# Substitutions in a minibinder against a PF08876 domain protein

A phenylalanine on one of the target's helices lay amid side chains from two helices of the starting binder, forming a nonpolar center within a largely polar border. The target was a PF08876 domain protein from Bacteriovoracales, possibly one domain of a longer chain, and the binder was a 70-residue minibinder. All structures and outcomes were computed, and none was tested by experiment.

Target sequence: MTDERTSIILETSLQSFFYDELQSVNRKSSSPLPNETIFYSSLVMDKFIHAKEYFEVVEGKVREKTLGLKLLETHHLESRKRKVALQDIGDTALMLCGYFSDSVNEKIVDVKYYHDVGMSAYGQLNSLVTSFYDVQYFYKKLATQFNMLTRLIQIVQSSQSSNSSQDKQDAIYIINNAS

Starting binder: MSRKISDEEKEEIIEEGINLLKLQIKRNGSSEGITEDFVKLIAKVVLDKYDVEDEEFARELFDRLMEVVR

The two are predicted to dock like this:
Amino acid sequence: MTDERTSIILETSLQSFFYDELQSVNRKSSSPLPNETIFYSSLVMDKFIHAKEYFEVVEGKVREKTLGLKLLETHHLESRKRKVALQDIGDTALMLCGYFSDSVNEKIVDVKYYHDVGMSAYGQLNSLVTSFYDVQYFYKKLATQFNMLTRLIQIVQSSQSSNSSQDKQDAIYIINNAS
Amino acid sequence: MSRKISDEEKEEIIEEGINLLKLQIKRNGSSEGITEDFVKLIAKVVLDKYDVEDEEFARELFDRLMEVVR
């Protein structure tokens, strides 16, 4: 059981795994999100799974203040750094509202706060993208679709937890320790 | 600054972008649904991974990726 699961997981990227899981749920939605939104979300999930220790919340109150304060502080950053910071804030909020939503709710932190921060970060990022390699319209799409996207991520996380606790825990441990 | 890249690094970045795009095409079963914005997103992802901020190279990368989608 775990050996075959381990071998398969080690052979494929986490991004591809999350992409397939998100698309499986997305196809069942009455309003499926665009492929590029699902692809982006799988990249975010891959990034944040590797940073699990960073996401272990010591104090939910501290994290909440830090993210909102980071958003305000971006106004003082030069353009390149501001774009990077806004994307990071949006991606962080997306994961807090989606994949780690149970932890957020337990700490009596208003999930709507993270939704508002994430939507604002992506919206502001969309207003700043002016270079060729930025995807200007894309970040407006992320902001508009934020709530639906967090629900897709929540469903993926929930199915990982409920289908087989041992199999899911083994996959998560291997993913977290693959480096 | 990590933006300065050698020709060898440029080819490495292009190869990674092409591989990532081909994986997405294979998963979709065709290049249908691979929009211009999707290709730009892949380009951005690879450029960010290598910490590259070079407009001319970004256009070269995008053009090379679009050849895959056609």

That phenylalanine was the target's Phe39. Binder helix 1 also reached the target's Ser16, Tyr19 and Asp20, while helices 2 and 3 met its Phe132 and Tyr133. Every substitution below was made in the binder, and each mutant was compared with the template, meaning the best design up to that point.

## The border around target Tyr19 and Asn35

The first mutant changed glycine 33 to alanine, in a loop that only grazed the target's Asn35. The substitution was expected to help, and the mutant became the template. The backbone of Ala33 hydrogen-bonded to Asn35, and the binder's Thr35 gained a hydrogen bond to the target's Glu36. Alanine allows fewer backbone conformations than glycine, so it may have steadied the loop against this polar edge.

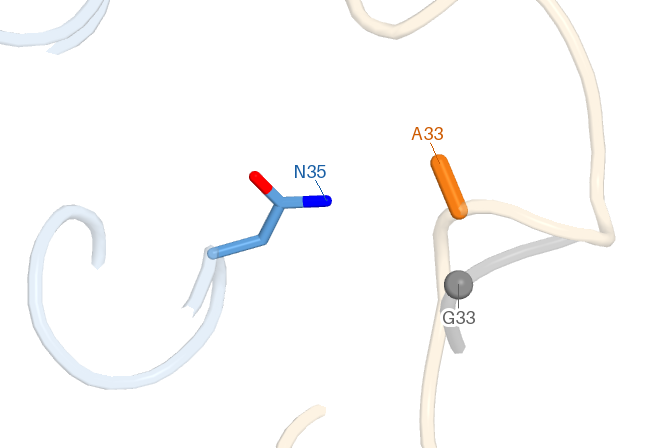
Glycine 33 to alanine beside target Asn35, with the old side chain in gray, the new one in orange and target residues in blue. Dashes in these pictures mark polar contacts in a single prediction; some don't hold up in repeat predictions, and the text doesn't count them.

Asparagine 28 to aspartate was paired with phenylalanine 38 to methionine. Asn28 had hydrogen-bonded to the target's Tyr19, and Phe38 had rested against its Tyr19, Asn35, Glu36 and Phe39. The pair was predicted to be harmless but no improvement, and the template stayed. Asp28 kept the hydrogen bond, and Met38 kept all the ring's partners except Tyr19, suggesting that a flexible nonpolar chain could fill much of the same space.

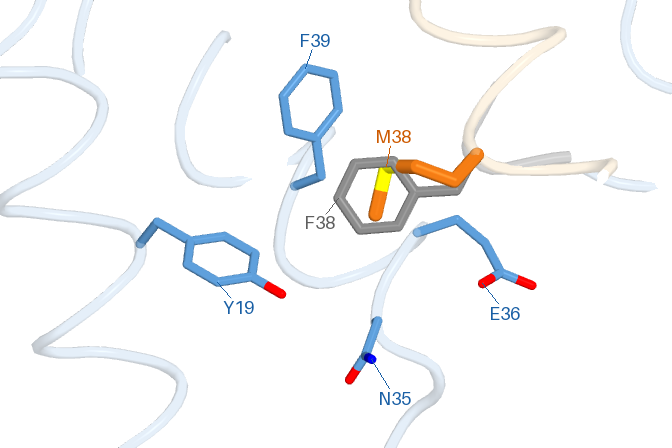
Phenylalanine 38 to methionine, with target Tyr19, Asn35, Glu36 and Phe39.

Next came arginine 27 to lysine with lysine 40 to phenylalanine. The binder's Arg27 had lain against the target's Tyr19 and formed a salt bridge with its Asp20, while Lys40 had touched its Phe132 and Val135. Predicted binding was essentially unchanged. Lys27 preserved the salt bridge and hydrogen-bonded to the target's Ser16, so either positive residue seemed adequate. Phe40 touched only Phe132.

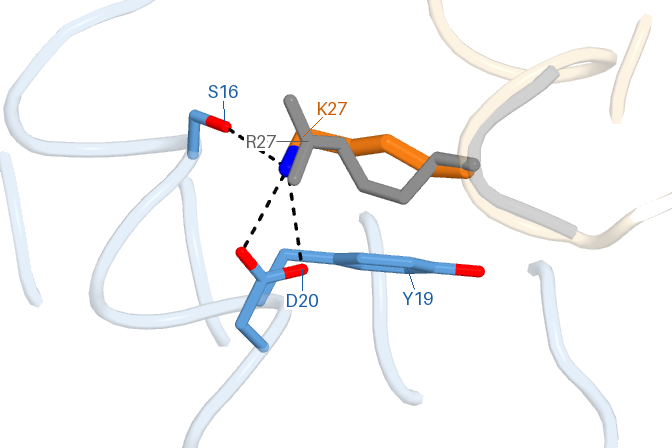
Arginine 27 to lysine, with target Ser16, Tyr19 and Asp20.

Glutamate 12 to aspartate altered a helix 1 residue that had no lasting contact with the target. It was expected neither to help nor to hurt. Asp12 likewise made no stable contact and carried the same charge, which probably explained the result.

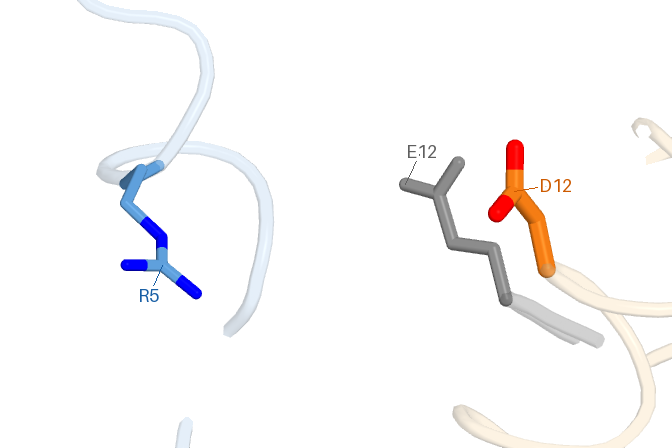
Glutamate 12 to aspartate, with target Arg5.

Asparagine 28 to aspartate was then made alone, again replacing the amide bonded to the target's Tyr19. This mutant was predicted to bind worse. Asp28 had no stable partner, and the bond from binder Ala33 to target Asn35 disappeared. Because aspartate had held on to Tyr19 alongside Met38, its fit apparently depended on its surroundings.

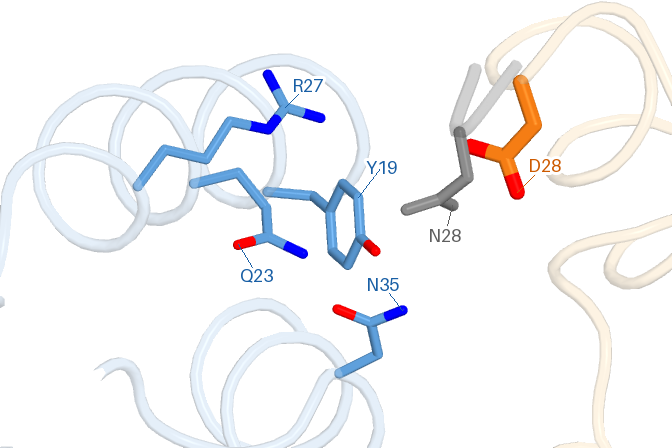
Asparagine 28 to aspartate, with target Tyr19, Gln23, Arg27 and Asn35.

Another mutant combined asparagine 28 to phenylalanine, at the same Tyr19 contact, with arginine 59 to valine, where helix 3 lay against the target's Phe132. It was expected to be a weaker binder. Both new side chains touched the old partners, but Phe28 could not hydrogen-bond, and the binder's Ala33 and Thr35 lost their bonds to the target. Disruption of this polar edge was a plausible cause, though Val59 may have contributed.

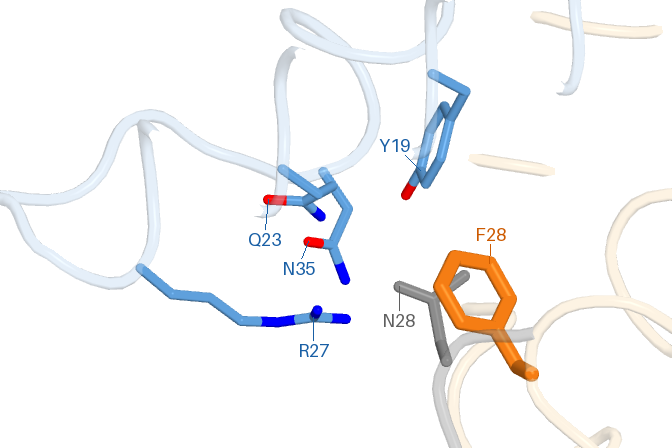
Asparagine 28 to phenylalanine, with target Tyr19, Gln23, Arg27 and Asn35.

## Target Arg80 and the surface around Phe39

Lysine 44 to histidine was made together with glutamate 53 to arginine. Lys44 had only brushed the target's Gln87, Tyr133 and Tyr139, whereas Glu53 had formed a salt bridge with its Arg80. By the model, the mutant was less likely to bind. His44 gained contact with the target's Val135 and a hydrogen bond to Tyr139, but Arg53 made little contact with Arg80. Replacing an attractive charge pair with like charges may have outweighed those gains.

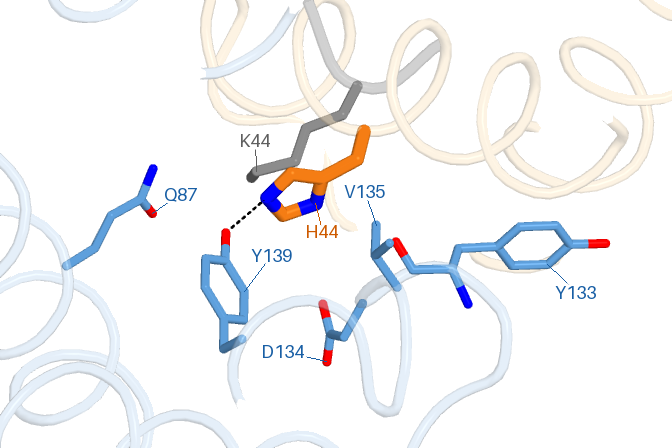
Lysine 44 to histidine, with target Gln87, Tyr133, Asp134, Val135 and Tyr139.

Asparagine 28 to tryptophan and isoleucine 42 to glutamate replaced residues that had touched the target's Tyr19 and Phe39, respectively. The combination was predicted to be very harmful. No reliable bound arrangement emerged, so there were no new contacts to interpret. A charge against Phe39 or a bulky ring at the polar edge could each have been responsible.

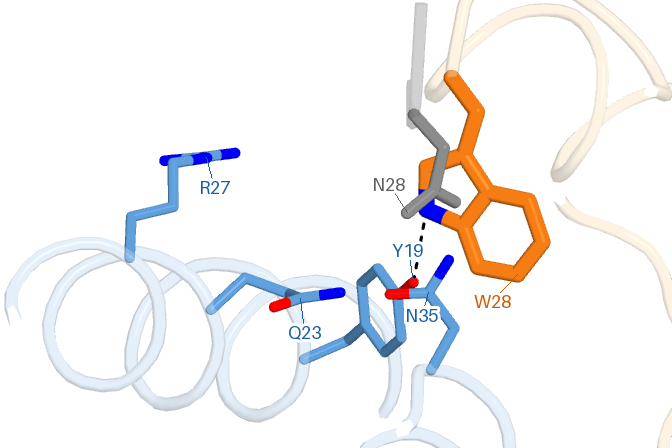
Asparagine 28 to tryptophan, with target Tyr19, Gln23, Arg27 and Asn35.

Glutamine 24 to methionine was combined with lysine 40 to glutamine. Gln24 had leaned on the target's Phe39, and Lys40 on its Phe132 and Val135. This mutant was predicted to bind better and became the template. Met24 touched the target's Tyr19 as well as Phe39, Gln40 retained the lysine's partners, and the binder's Asp48 gained a hydrogen bond to the target's Tyr133. Methionine plausibly suited the two aromatic rings, but neither substitution was tested alone.

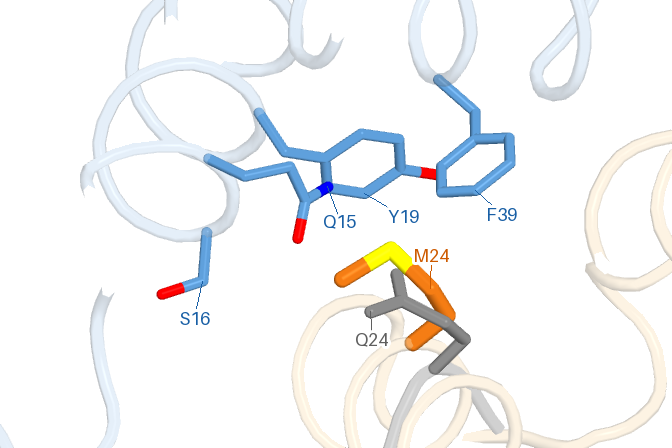
Glutamine 24 to methionine, with target Gln15, Ser16, Tyr19 and Phe39.

Aspartate 37 to glutamate lengthened a helix 2 residue that had formed a salt bridge with the target's Lys141 while sitting near the like charge of its Glu36. It was expected to make little difference and was not kept. Glu37 only skimmed the target's Glu36 and Val135, so losing the salt bridge may have been offset by less repulsion.

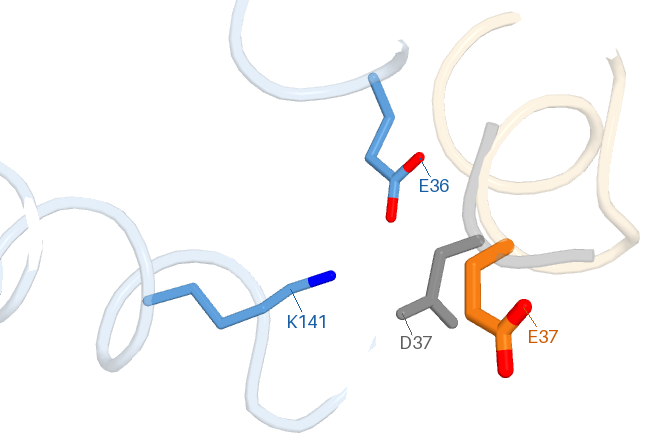
Aspartate 37 to glutamate, with target Glu36 and Lys141.

Methionine 24 to histidine replaced the side chain lying against the target's Tyr19 and Phe39. The substitution was expected to hurt. His24 touched both rings and even added a hydrogen bond to the target's Gln15. The aromatic surface probably favored a nonpolar partner, and the extra bond did not appear to compensate.

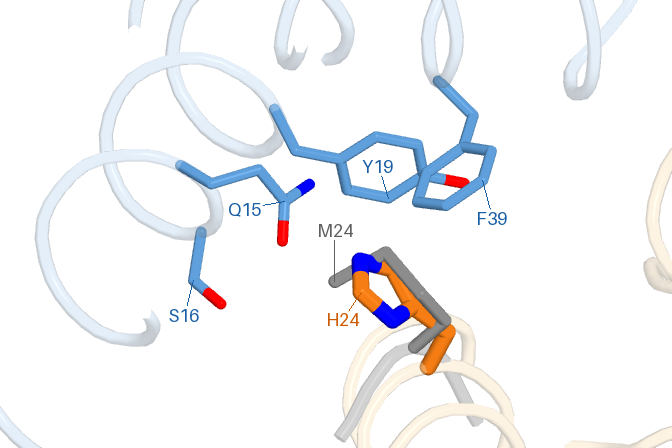
Methionine 24 to histidine, with target Gln15, Ser16, Tyr19 and Phe39.

## The target segment from Phe132 to Lys141

Aspartate 37 to glutamate returned, now with leucine 47 to methionine. Asp37 had contacted the target's Glu36 and Lys141, and Leu47 its Tyr133. The result was expected to be a stronger binder, and it became the template. Glu37 kept the Lys141 salt bridge and reached the target's Phe138, while Met47 stayed on Tyr133. The binder's Gln40 gained a hydrogen bond to the backbone of target Phe132, and its Glu53 gained a salt bridge with target Lys83. Since Glu37 alone had been neutral, the gain probably required Met47, by itself or in combination.

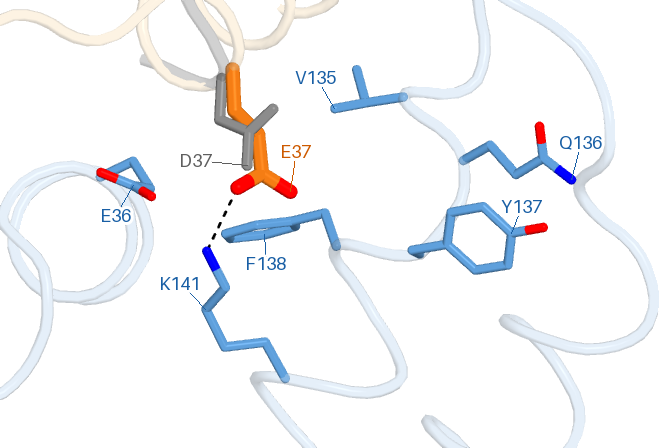
Aspartate 37 to glutamate, with target Glu36, Val135, Gln136, Tyr137, Phe138 and Lys141.

Glutamate 15 to lysine accompanied glutamate 37 to methionine. Glu15 had no persistent target contact, whereas Glu37 had touched the target's Phe138 and paired with its Lys141. The mutant was about as likely to bind as the template, by the model. Lys15 remained out of contact, and Met37 lay against the target's Glu36, Phe138 and Lys141. Packing and relief from repulsion may have made up for the salt bridge.

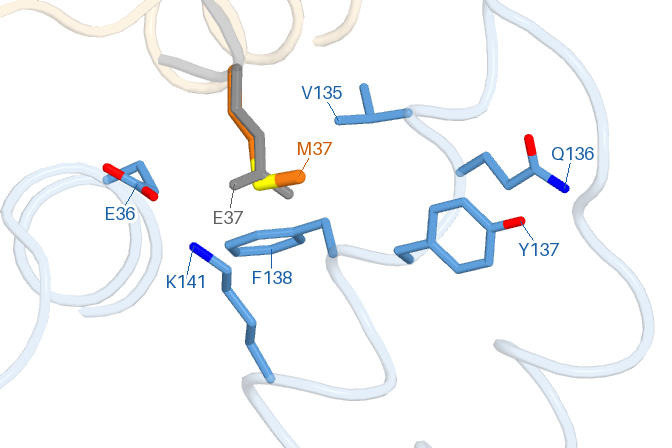
Glutamate 37 to methionine, with target Glu36, Val135, Gln136, Tyr137, Phe138 and Lys141.

In helix 3, glutamate 55 to asparagine was paired with arginine 59 to tyrosine. Glu55 had hydrogen-bonded to the backbone of the target's Phe132 and Tyr133, and Arg59 had rested on Phe132. These substitutions were predicted to be harmless, without benefit. Asn55 kept both bonds and Tyr59 still covered Phe132, suggesting that neither role needed a charge.

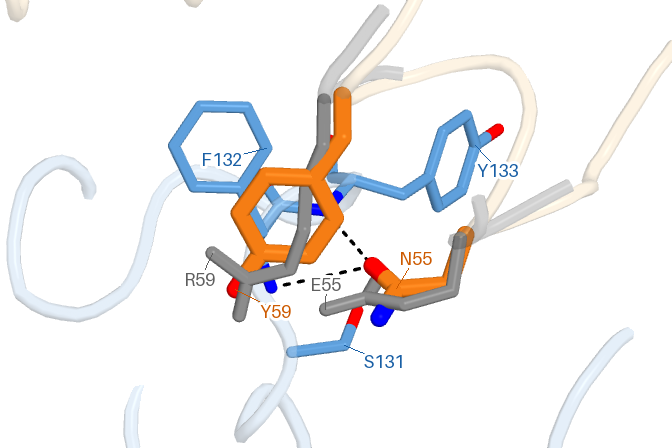
Glutamate 55 to asparagine and arginine 59 to tyrosine, with target Ser131, Phe132 and Tyr133.

Lysine 44 to leucine was tried with glutamate 53 to tyrosine. Lys44 had run along the target's Tyr133, Asp134 and Val135, and Glu53 had formed salt bridges with its Arg80 and Lys83. The mutant was predicted to bind worse. Leu44 kept Tyr133 and Val135, while Tyr53 merely lay against Arg80. Loss of the acid was again a likely cause, although both mutants at position 53 had also removed Lys44.

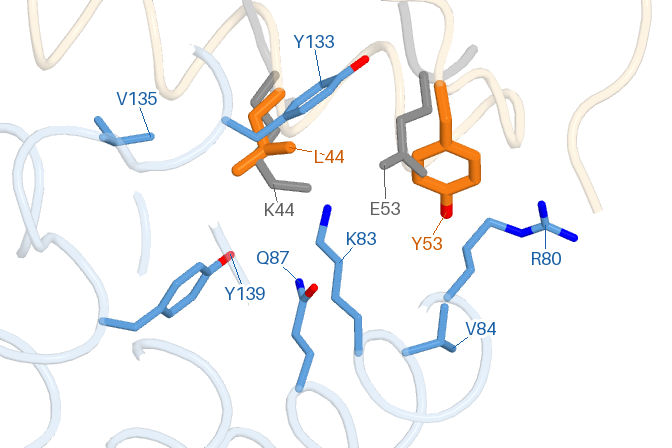
Lysine 44 to leucine and glutamate 53 to tyrosine, with target Arg80, Lys83, Val84, Gln87, Tyr133, Val135 and Tyr139.

## Binder helix 2 along target Glu36 to Leu43

Phenylalanine 38 to histidine changed the ring seated against the target's Asn35, Glu36 and Phe39. This single substitution was expected to hurt severely. The model found no dependable placement for the binder. Given that methionine had been tolerated in a paired mutant, the position seemed to need nonpolar bulk more than a ring.

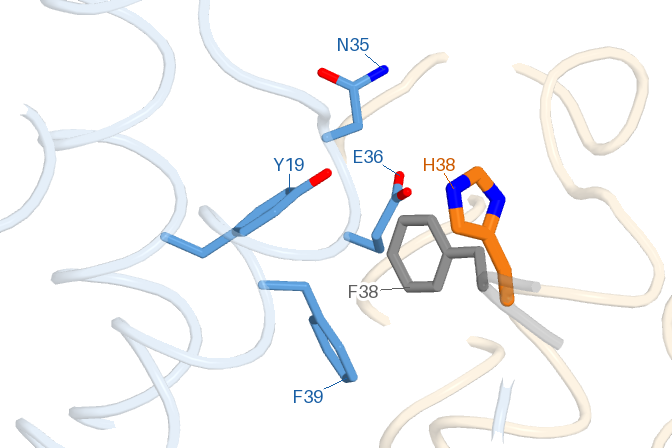
Phenylalanine 38 to histidine, with target Tyr19, Asn35, Glu36 and Phe39.

Glutamate 37 to lysine reversed the charge of the residue contacting the target's Phe138 and Lys141, near its Glu36. The prediction was for no appreciable change in binding. Lys37 lay against Glu36 and hydrogen-bonded to the backbone of the target's Gln136. With an acid and a base both nearby, this position apparently had little preference for either charge.

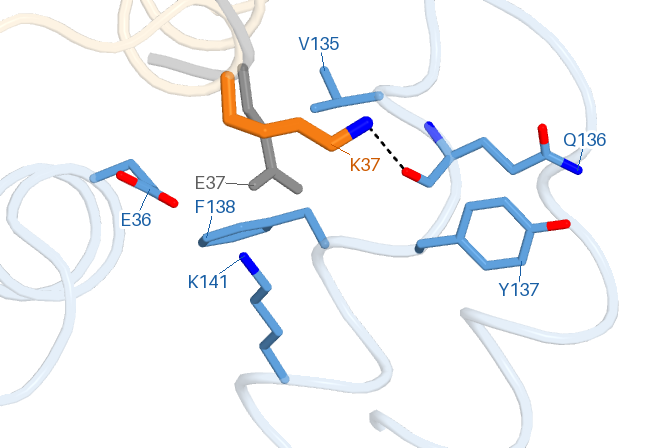
Glutamate 37 to lysine, with target Glu36, Val135, Gln136, Tyr137, Phe138 and Lys141.

Isoleucine 42 to leucine and valine 45 to leucine altered residues that had packed against the target's Phe39 and Leu43, respectively. The mutant was far less likely to bind, by the model. Leu42 lost stable contact, while Leu45 touched the target's Leu10, Phe39 and Leu43. The binder's Leu20 and Leu41 also left Phe39, which suggested that the altered shapes had shifted the binder even though both side chains remained nonpolar.

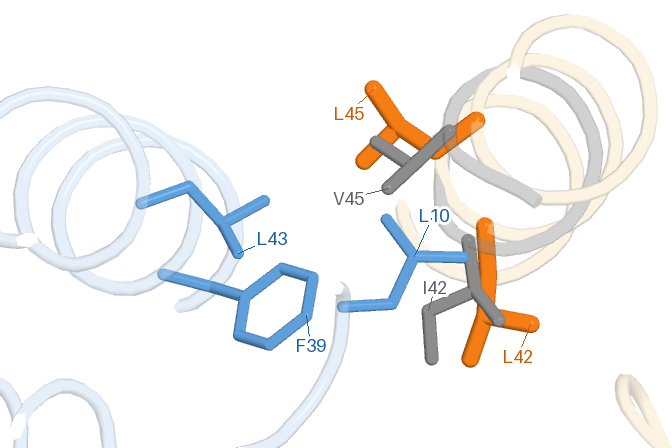
Isoleucine 42 to leucine and valine 45 to leucine, with target Leu10, Phe39 and Leu43.

## The final design and the target's preferences

The best design carried glutamine 24 to methionine, glycine 33 to alanine, aspartate 37 to glutamate, lysine 40 to glutamine and leucine 47 to methionine. It was predicted to bind far better than the starting design, and its interface was modelled with confidence.

Final binder: MSRKISDEEKEEIIEEGINLLKLMIKRNGSSEAITEEFVQLIAKVVMDKYDVEDEEFARELFDRLMEVVR

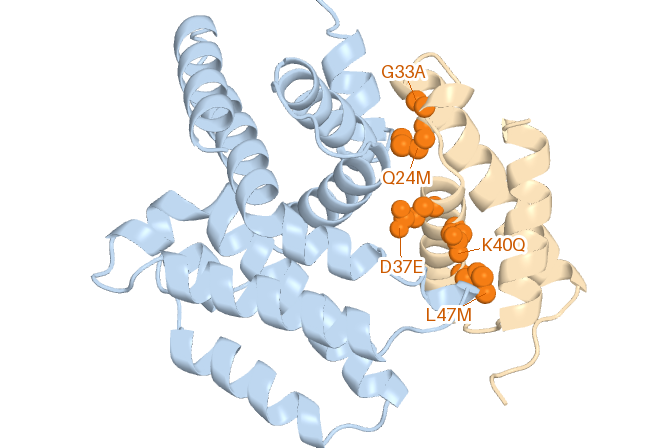
The whole final complex, with the target in pale blue, the binder in pale orange and the side chains that differ from the start as orange spheres.

The predictions favored a closely fitted nonpolar cluster over the target's Phe39 and Leu43, supplied by binder Leu20, Met24, Phe38, Leu41, Ile42 and Val45. Around the target's Phe132 and Tyr133, the preferred design combined packing from Met47, Ala58 and Phe62 with hydrogen bonds from Gln40, Asp48 and Glu55. At the border, the predictions favored binder Asn28 beside target Tyr19 and Ala33 beside target Asn35. They also supported keeping a positive residue at binder position 27 for target Asp20, and Lys44 together with an acid at position 53 for target Arg80 and Lys83. Binder position 37 accepted varied chemistry.

The substitutions to avoid, by the model, were histidine at 24 or 38, aspartate alone at 28, and the pairs that put a large ring at 28 or replaced both Lys44 and Glu53. Above all, the predictions favored preserving the polarity and shape of the cluster on Phe39, since every severe loss included a substitution at binder position 38 or 42.